Target, a DUF2564 family protein from Anaerobacillus: MGSIPVEQAMLAIQQAKVAIQQGLKRTDSEQFSAVEKQLQQALQIIDDAKQKSSANEGQLLEQANVAVLDTIEQLQQTKLPPNLQNG

Starting binder, a nanobody (VHH): QVQLQESGGGLVQPGGSLRLSCSASGSLFSSYRMGWYRQALGKQRELVANILPDGRTFYIDSVKGRFTISRDNAKNMVYLQMNSLKPEDTAVYFCNALLVLSDGDSLIELYWGQGTQVTVSS

In silico complex, binder last:
Amino acid sequence: MGSIPVEQAMLAIQQAKVAIQQGLKRTDSEQFSAVEKQLQQALQIIDDAKQKSSANEGQLLEQANVAVLDTIEQLQQTKLPPNLQNG
Amino acid sequence: QVQLQESGGGLVQPGGSLRLSCSASGSLFSSYRMGWYRQALGKQRELVANILPDGRTFYIDSVKGRFTISRDNAKNMVYLQMNSLKPEDTAVYFCNALLVLSDGDSLIELYWGQGTQVTVSS
């Protein structure tokens, strides 16, 4: 199903939520970067798919887009070391 | 490092219009994915619209046809034109900036403004 972008988004979201729940910190930079890359890829795939979407797929892609952005926000709150919030 | 400042909120009657502005400090503005989120009292913050570095835009269904996001890279500004406002649009509106780097480090940086209140009430 035109589910590939949505499925990749949901997998990336699930991996990020597990990492957040397990206390992944910025000092685990390889694991943190792997999660970031999956979320970046999901965003890119969603953005590209929205150019080609039918009306049916467009709604699902919007929902996935929102979910990925919310997950990035949650991940970012665990990424910054102390005192980087001023940047 | 980016500081964001929203303006343009206020009280408006249903059917009215407002234009929100967000100014951004710092460099690399043209590389950021810019967005507007909103949070109504007692609810979770939700995406309203975003605009990519290449100009593509995305909107949630409840605002399509009524809201328009745009950006001015020369002035480091992003805008949200809100038309046909409804009471359910009442919320604090936040601008955000997301930098997603695709080279070696895969760095993601996310910055938020302080928010501007929009109240739609008769």

The site lies on target helices, where acidic residues (Glu36, Asp47, Asp48, Glu62, Glu73) mix with hydrophobic ones (Leu43, Val66, Leu69, Ile72) and several lysines and glutamines. The nanobody meets it with all three CDR loops and part of its framework. Numbering is sequential along each chain and follows no antibody scheme.

All structures here, and all verdicts on whether an edit helps or harms binding, are computed rather than measured. Each variant is made from the best binder so far, called the reference, and compared with it.

## Variant 1

Q: What does Arg56Asp, in CDR2, do to the starting design?

A: It is predicted to be damaging. Binder Arg56 forms a salt bridge with target Asp48, hydrogen-bonds to the backbone of Asp47, and rests against Asp47 and Gln51. The variant has no reliable pose, but an aspartate would probably be repelled by these acids.

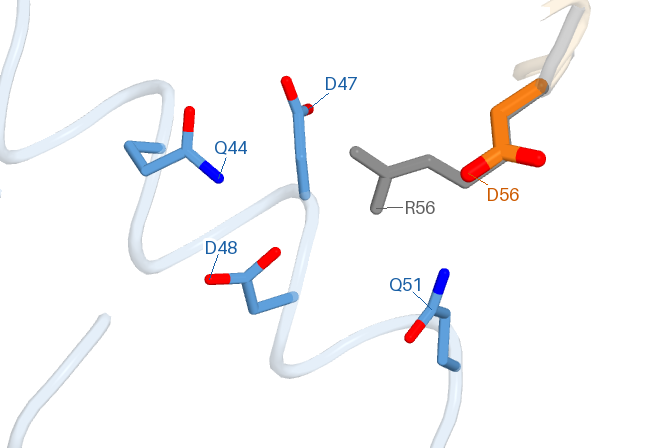
Arg56Asp overlaid on the reference pose, with the old side chain gray, the new one orange, and target Gln44, Asp47, Asp48 and Gln51 blue. These views use one predicted model apiece and draw its polar contacts as dashes; only those that persist from model to model count as bonds in the text.

## Variant 2

Q: How does Arg33Trp + Glu109Thr, in CDR1 and CDR3, fare?

A: The modelled interaction gets weaker. Binder Arg33 lies against target Leu43 and pairs with Asp47, while binder Glu109 only grazes target Gln76. The new contacts are uncertain. Losing the salt bridge is a plausible cause, though the edits are not separated.

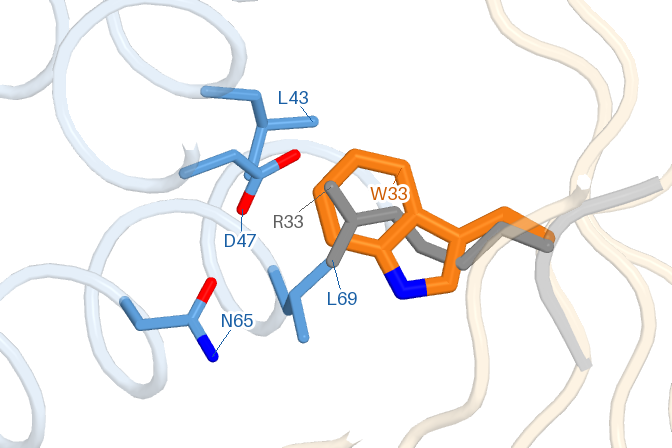
Arg33Trp overlaid on the reference pose, near target Leu43, Asp47, Asn65 and Leu69.

## Variant 3

Q: What follows from Arg56Leu + Tyr111Asp, in CDR2 and CDR3?

A: The calculation disfavors the pair and cannot place the binder confidently. Leucine cannot keep the arginine's salt bridge to target Asp48. Binder Tyr111 has no steady target contact, but replacing it might disturb the loop, so either edit could contribute.

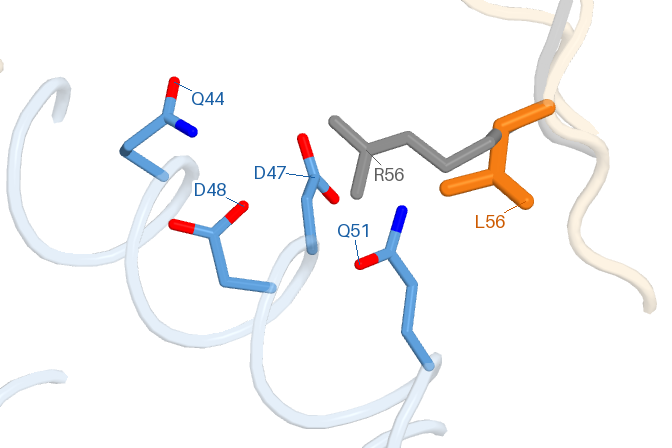
Arg56Leu superimposed on the reference pose beside target Asp47, Asp48 and Gln51.

## Variant 4

Q: What is the effect of Arg33Val alone?

A: This CDR1 edit is predicted to be damaging, and no dependable pose emerges. Valine is hydrophobic, like target Leu43, but has neither the reach nor the charge to pair with target Asp47. That suggests the arginine supplies more than packing.

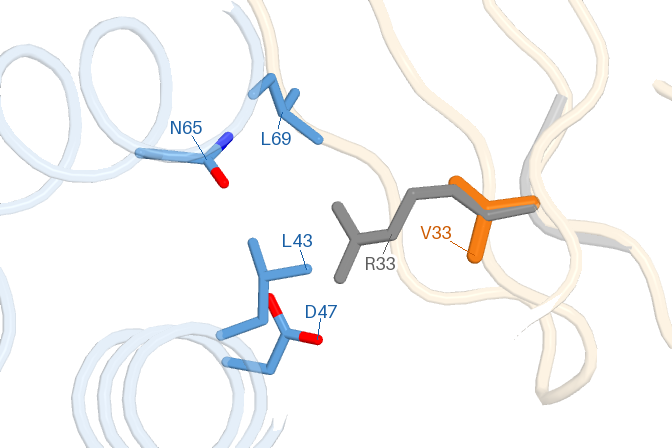
Arg33Val placed on the reference pose near target Leu43 and Asp47.

## Variant 5

Q: How does Leu52Lys + Val100Arg, in CDR2 and CDR3, compare with the reference?

A: The modelled interaction weakens. In the reference, binder Leu52 sits against target Asp47, and binder Val100 against target Gln40. Positive charge might seem to suit this acidic neighborhood, but long charged side chains may fit poorly where compact ones pack. With the pose unresolved, neither edit can be singled out.

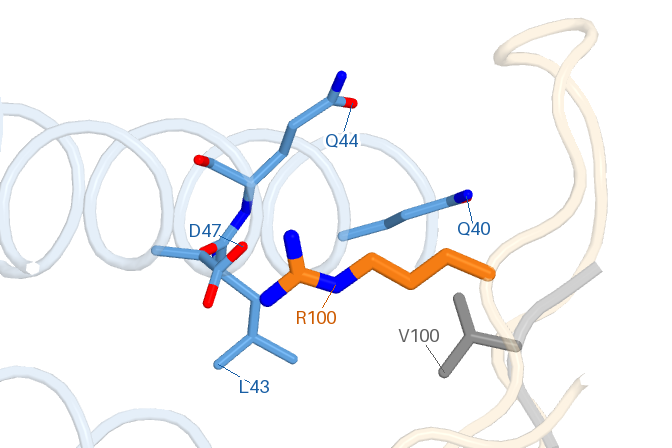
Val100Arg with target Gln40, Leu43, Gln44 and Asp47.

## Variant 6

Q: What happens with Ile108Tyr in CDR3?

A: It is disfavored by the calculation. Binder Ile108 nestles among target Glu36, Gln40, Ile72 and Gln76, and its backbone hydrogen-bonds to target Gln76 and Lys79. The tyrosine's placement is uncertain, but its ring may be too large to preserve that arrangement.

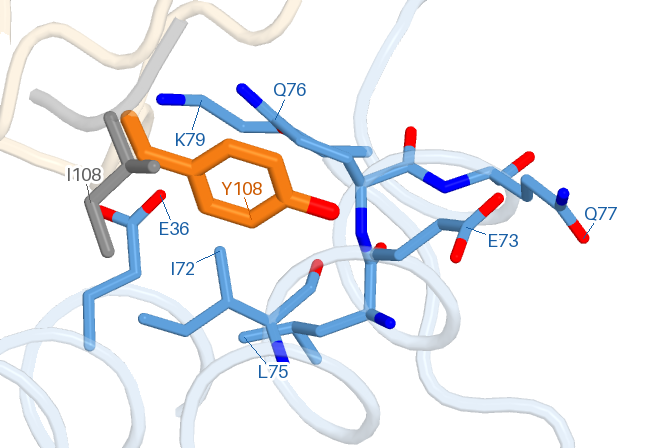
Ile108Tyr overlaid on the reference pose among target Glu36, Ile72, Gln76 and Lys79.

## Variant 7

Q: What comes of Arg33Leu + Leu110Ile, in CDR1 and CDR3?

A: Together they are predicted to be damaging, leaving no clear binding pose. Leucine at binder position 33 gives up the charge that pairs with target Asp47. Isoleucine at binder position 110 branches closer to the backbone, which could alter the packing against target Glu73 and Gln76.

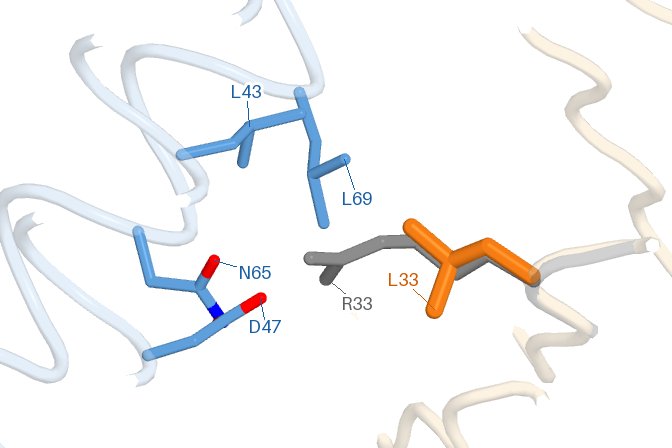
Arg33Leu set on the reference pose beside target Leu43, Asp47, Asn65 and Leu69.

## Variant 8

Q: How does the design respond to Leu101Asn in CDR3?

A: The modelled interaction gets stronger, and this variant becomes the reference. Both the old and new side chains merely brush target Gln40, so local contacts do not explain the gain.

The pose shifts, however. Binder framework residue Tyr37 gains a hydrogen bond to target Asn65 and packing against Val66. Binder Arg33 leaves target Leu43 and approaches the like charge of Lys50, binder Leu47 leaves target Val66, and binder Arg56 loses its bond to the target backbone. The benefit may come from this reseating.

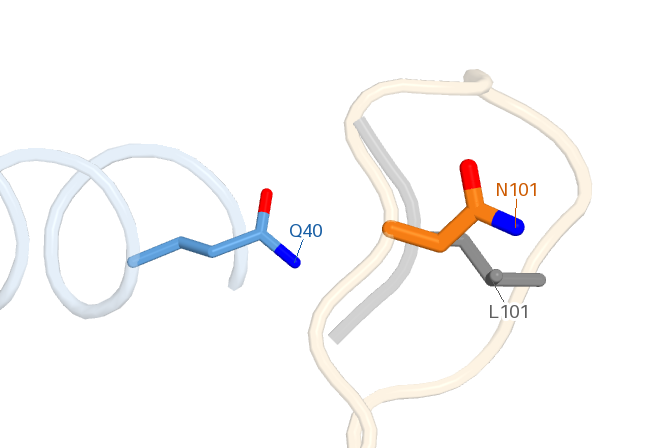
Leu101Asn beside target Gln40.

## Variant 9

Q: What does Leu28Asp + Ser106Phe, in CDR1 and CDR3, do?

A: The pair is predicted to be advantageous, and both edits join the reference. Binder position 28 has no steady target contact before or after, and position 106 only skims target Glu36 with either side chain. The backbone of binder Ile108 gains a hydrogen bond to target Glu36, suggesting that CDR3 settles differently. Neither edit can be credited alone.

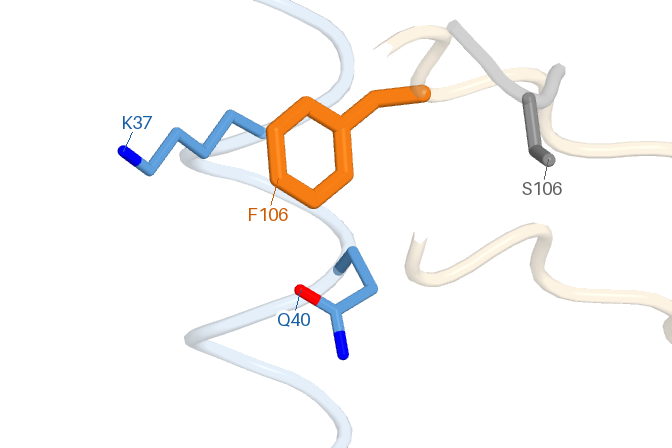
Ser106Phe near target Lys37 and Gln40, with the old binder laid onto the new pose.

## Variant 10

Q: How does Ile108Val + Leu110Glu, both in CDR3, turn out?

A: The calculation strongly disfavors it. In the reference, binder Ile108 contacts target Glu36, Gln40 and Ile72, while binder Leu110 covers target Leu69 and Ile72 and bonds through its backbone to Gln76. No reliable pose remains. Shortening one side chain and charging the other probably spoils this hydrophobic packing, and the glutamate may also repel target Glu73.

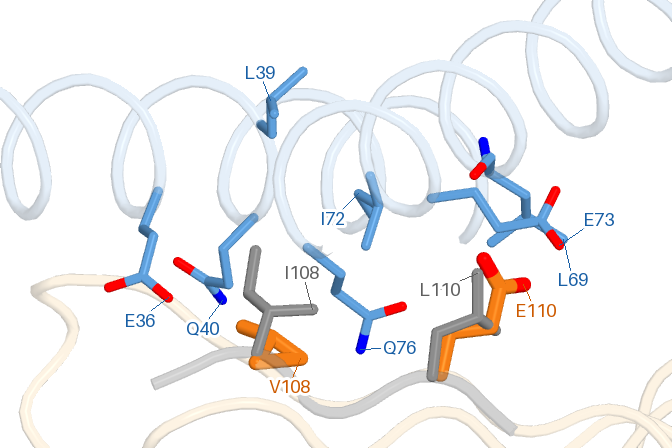
Ile108Val + Leu110Glu overlaid on the reference pose, with target Glu36, Gln40, Leu69, Ile72 and Glu73.

## Variant 11

Q: What is the result of Asp105Pro in CDR3?

A: The modelled interaction gets much weaker. Neither side chain steadily touches the target, yet three links vanish elsewhere: the hydrogen bonds from binder Tyr37 to target Asn65 and from binder Asn50 to target Lys50, and the salt bridge from binder Arg56 to target Asp48. Proline restricts the backbone, so it may reshape CDR3 and change how the whole binder sits.

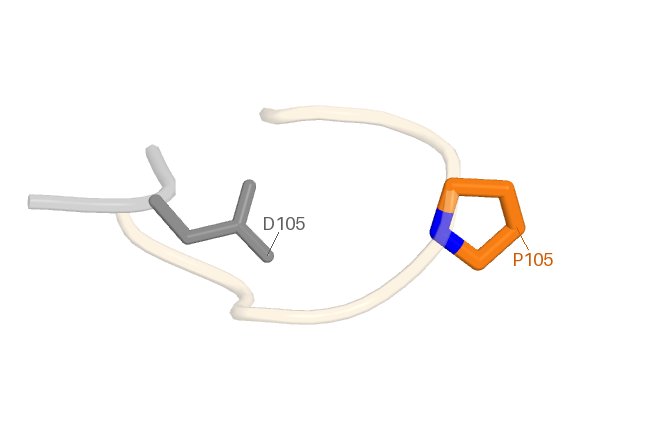
Asp105Pro, with the old binder laid onto the new pose and no target residue close enough to draw.

## Variant 12

Q: Where does Phe58Asp + Ile108His, in CDR2 and CDR3, stand against the reference?

A: It is predicted to be very damaging, and its pose is uncertain. Binder Phe58 lies against target Lys50. Aspartate could in principle pair with that lysine, but it sacrifices packing surface and brings negative charge near target Asp47. Histidine at binder position 108 puts a polar ring where isoleucine meets target Ile72. Both may contribute.

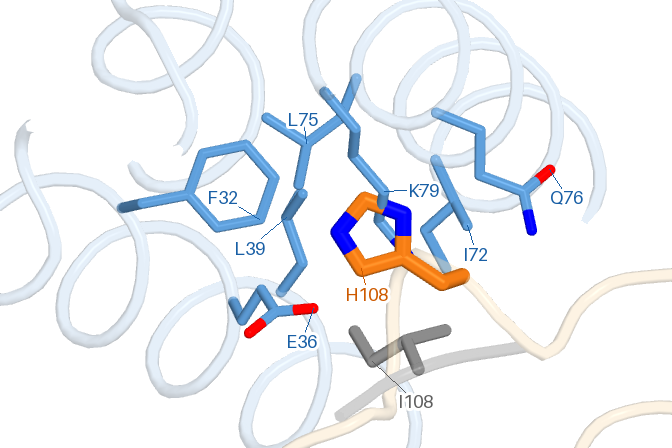
Ile108His superimposed on the reference pose among target Phe32, Glu36, Ile72 and Gln76.

## Variant 13

Q: What does Asn50Ile in CDR2 change?

A: It greatly weakens the modelled interaction. Binder Asn50 hydrogen-bonds to target Lys50, which an isoleucine side chain cannot do. The variant cannot be placed with confidence, but a reasonable inference is that this spot needs a polar partner for the target's polar groups.

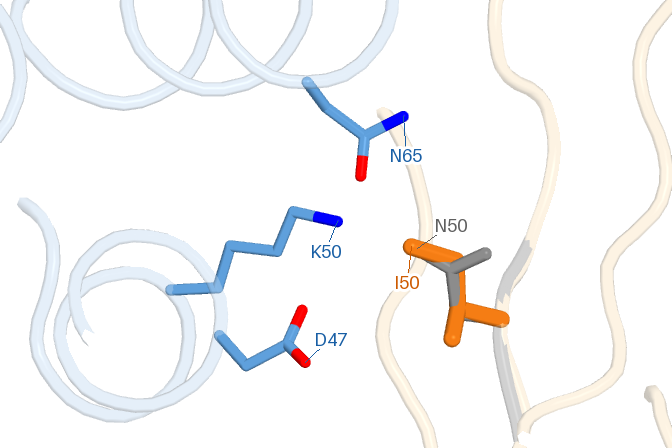
Asn50Ile placed on the reference pose near target Asp47, Lys50 and Asn65.

## Variant 14

Q: How does Arg33Gly + Leu98Met, in CDR1 and CDR3, fare?

A: The pair is heavily disfavored by the calculation. In this reference, binder Arg33 touches target Leu43, pairs with Asp47 and hydrogen-bonds to Asn65, despite lying near Lys50. Glycine has no side chain to do any of this. Binder Leu98 also touches target Leu43, so methionine may disturb the same patch, though no trustworthy pose shows it.

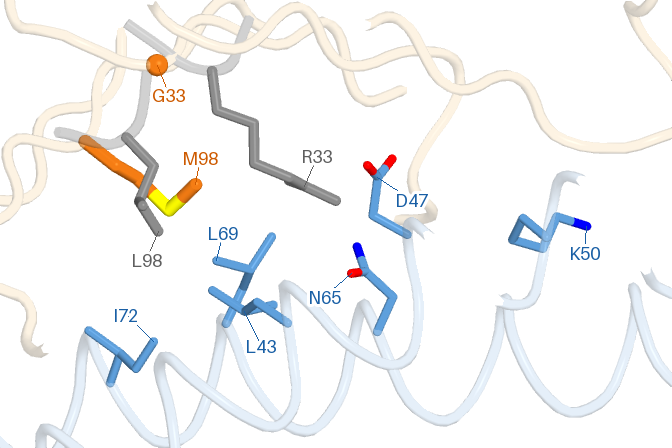
Arg33Gly + Leu98Met with target Leu43, Asp47, Lys50 and Asn65.

## Variant 15

Q: What happens with Arg33Lys in CDR1?

A: It is predicted to be severely damaging, with no settled pose. Lysine keeps the charge but lacks arginine's broad guanidinium group, which can engage target Asp47 and Asn65 together. Because this edit stands alone, it suggests that shape and hydrogen bonding matter here beyond positive charge.

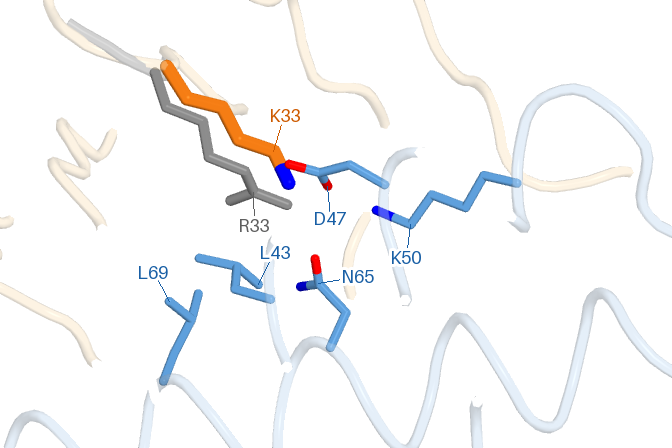
Arg33Lys overlaid on the reference pose beside target Leu43, Asp47, Lys50 and Asn65.

## Variant 16

Q: What follows from Phe58Glu + Leu110Trp, in CDR2 and CDR3?

A: The modelled interaction becomes far weaker. Glutamate replaces the ring that rests on target Lys50 and may be repelled by target Asp47. Tryptophan may be too bulky for the space leucine fills against target Leu69 and Ile72. The new contacts are unresolved, as is each edit's share of the loss.

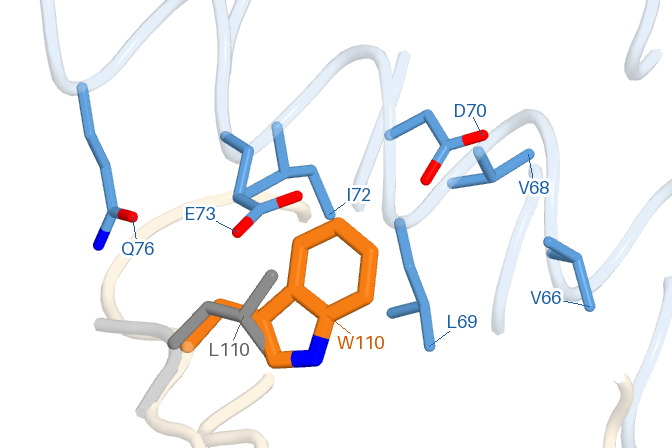
Leu110Trp set on the reference pose near target Leu69, Ile72, Glu73 and Gln76.

## Variant 17

Q: What is the effect of Phe58Leu in CDR2?

A: The calculation favors it, and it is carried into the reference. Where phenylalanine contacts target Lys50, leucine lies against target Asp47, Lys50 and Gln51. A smaller, branched hydrophobic group seems to fit the carbon portions of these side chains better.

Nearby, binder Asp61 gains a salt bridge to target Lys50, and binder Leu47 meets target Asn65. Binder Asn50 switches its hydrogen bond from target Lys50 to Asn65. Binder Arg33 loses its bond to target Asn65 but also escapes the like charge of Lys50.

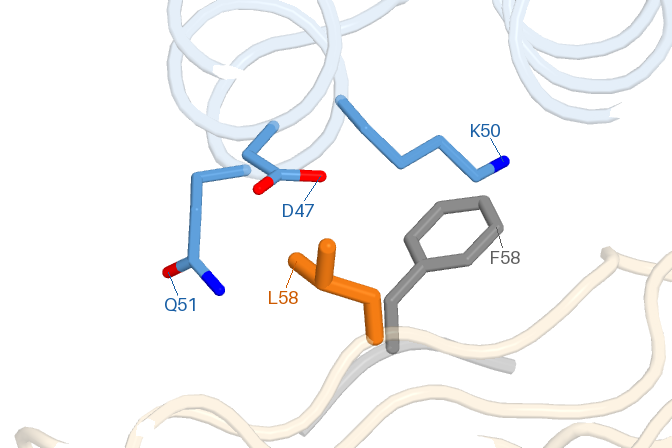
Phe58Leu with target Asp47, Lys50 and Gln51.

## Variant 18

Q: What comes of Arg56Phe + Phe106Trp, in CDR2 and CDR3?

A: The combination is predicted to be highly damaging and yields no convincing pose. Like aspartate and leucine at binder position 56, phenylalanine cannot form the salt bridge to target Asp48. Binder Phe106 now rests on target Lys79, where a larger ring could carry its own cost.

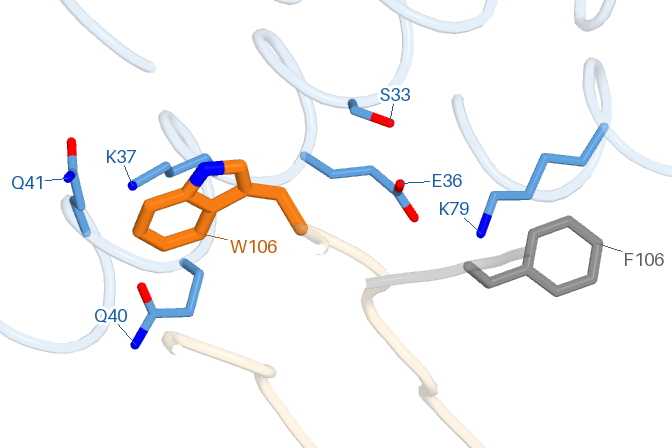
Phe106Trp overlaid on the reference pose near target Glu36, Lys37, Gln40 and Lys79.

## Variant 19

Q: How does the design respond to Glu109Arg in CDR3?

A: The modelled interaction gets weaker. Either side chain only grazes target Gln76, so the effect appears indirect. Binder Asp61 loses its salt bridge to target Lys50, and binder Asn50 switches back from target Asn65 to Lys50. Binder Arg33 regains its bond to target Asn65 but again nears Lys50, while binder Lys64 moves clear of that charge. Partly undoing the arrangement that came with Phe58Leu may explain the loss.

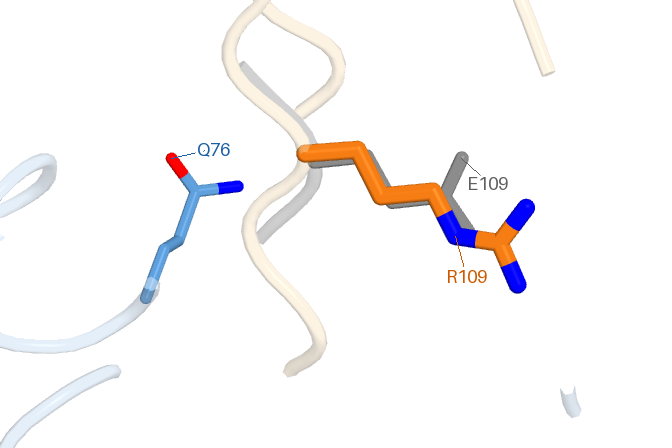
Glu109Arg beside target Gln76.

## The resulting design

The best design carries Leu28Asp + Phe58Leu + Leu101Asn + Ser106Phe. The calculation favors it over the start by a large margin, with moderate confidence in its predicted interface.

Final sequence: QVQLQESGGGLVQPGGSLRLSCSASGSDFSSYRMGWYRQALGKQRELVANILPDGRTLYIDSVKGRFTISRDNAKNMVYLQMNSLKPEDTAVYFCNALLVNSDGDFLIELYWGQGTQVTVSS

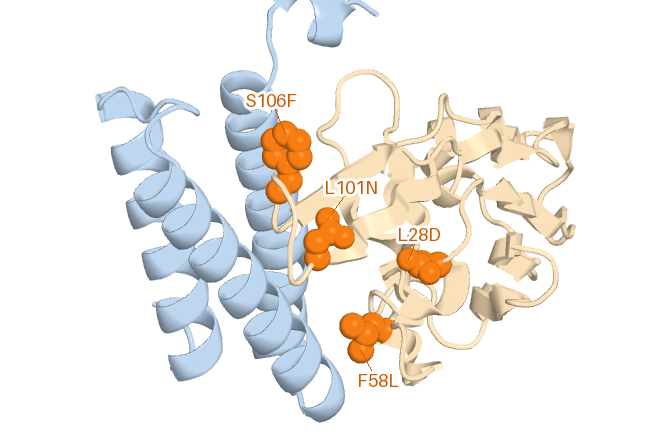
The whole final complex, with the target pale blue, the binder pale orange and the side chains that differ from the start as orange spheres.

## What this target wants

The predictions favor arginines at binder positions 33 and 56, facing target Asp47 and Asp48. Beside them, they prefer leucine at position 58 against target Asp47, Lys50 and Gln51, and the polar binder Asn50 within reach of target Asn65 or Lys50. In CDR3 they favor medium-sized aliphatic side chains, Ile108 and Leu110, over the patch around target Leu69 and Ile72. Asn101 and the pair Asp28 and Phe106 are also favored in the binder, possibly through effects on its pose.

The framework carries part of the modelled interface too, although no variant tests it. Binder Tyr37 meets target Asn65, Val66 and Leu69, binder Arg45 and Trp112 engage target Glu73, and binder Asp61 pairs with target Lys50.

The predictions argue against replacing either CDR arginine, even with lysine at position 33, and against isoleucine at binder position 50, proline at 105, tyrosine at 108 and arginine at 109. Acids at 58, long basic residues at 52 and 100, and charge or extra bulk at 110 also look unfavorable, but that evidence comes only from paired edits.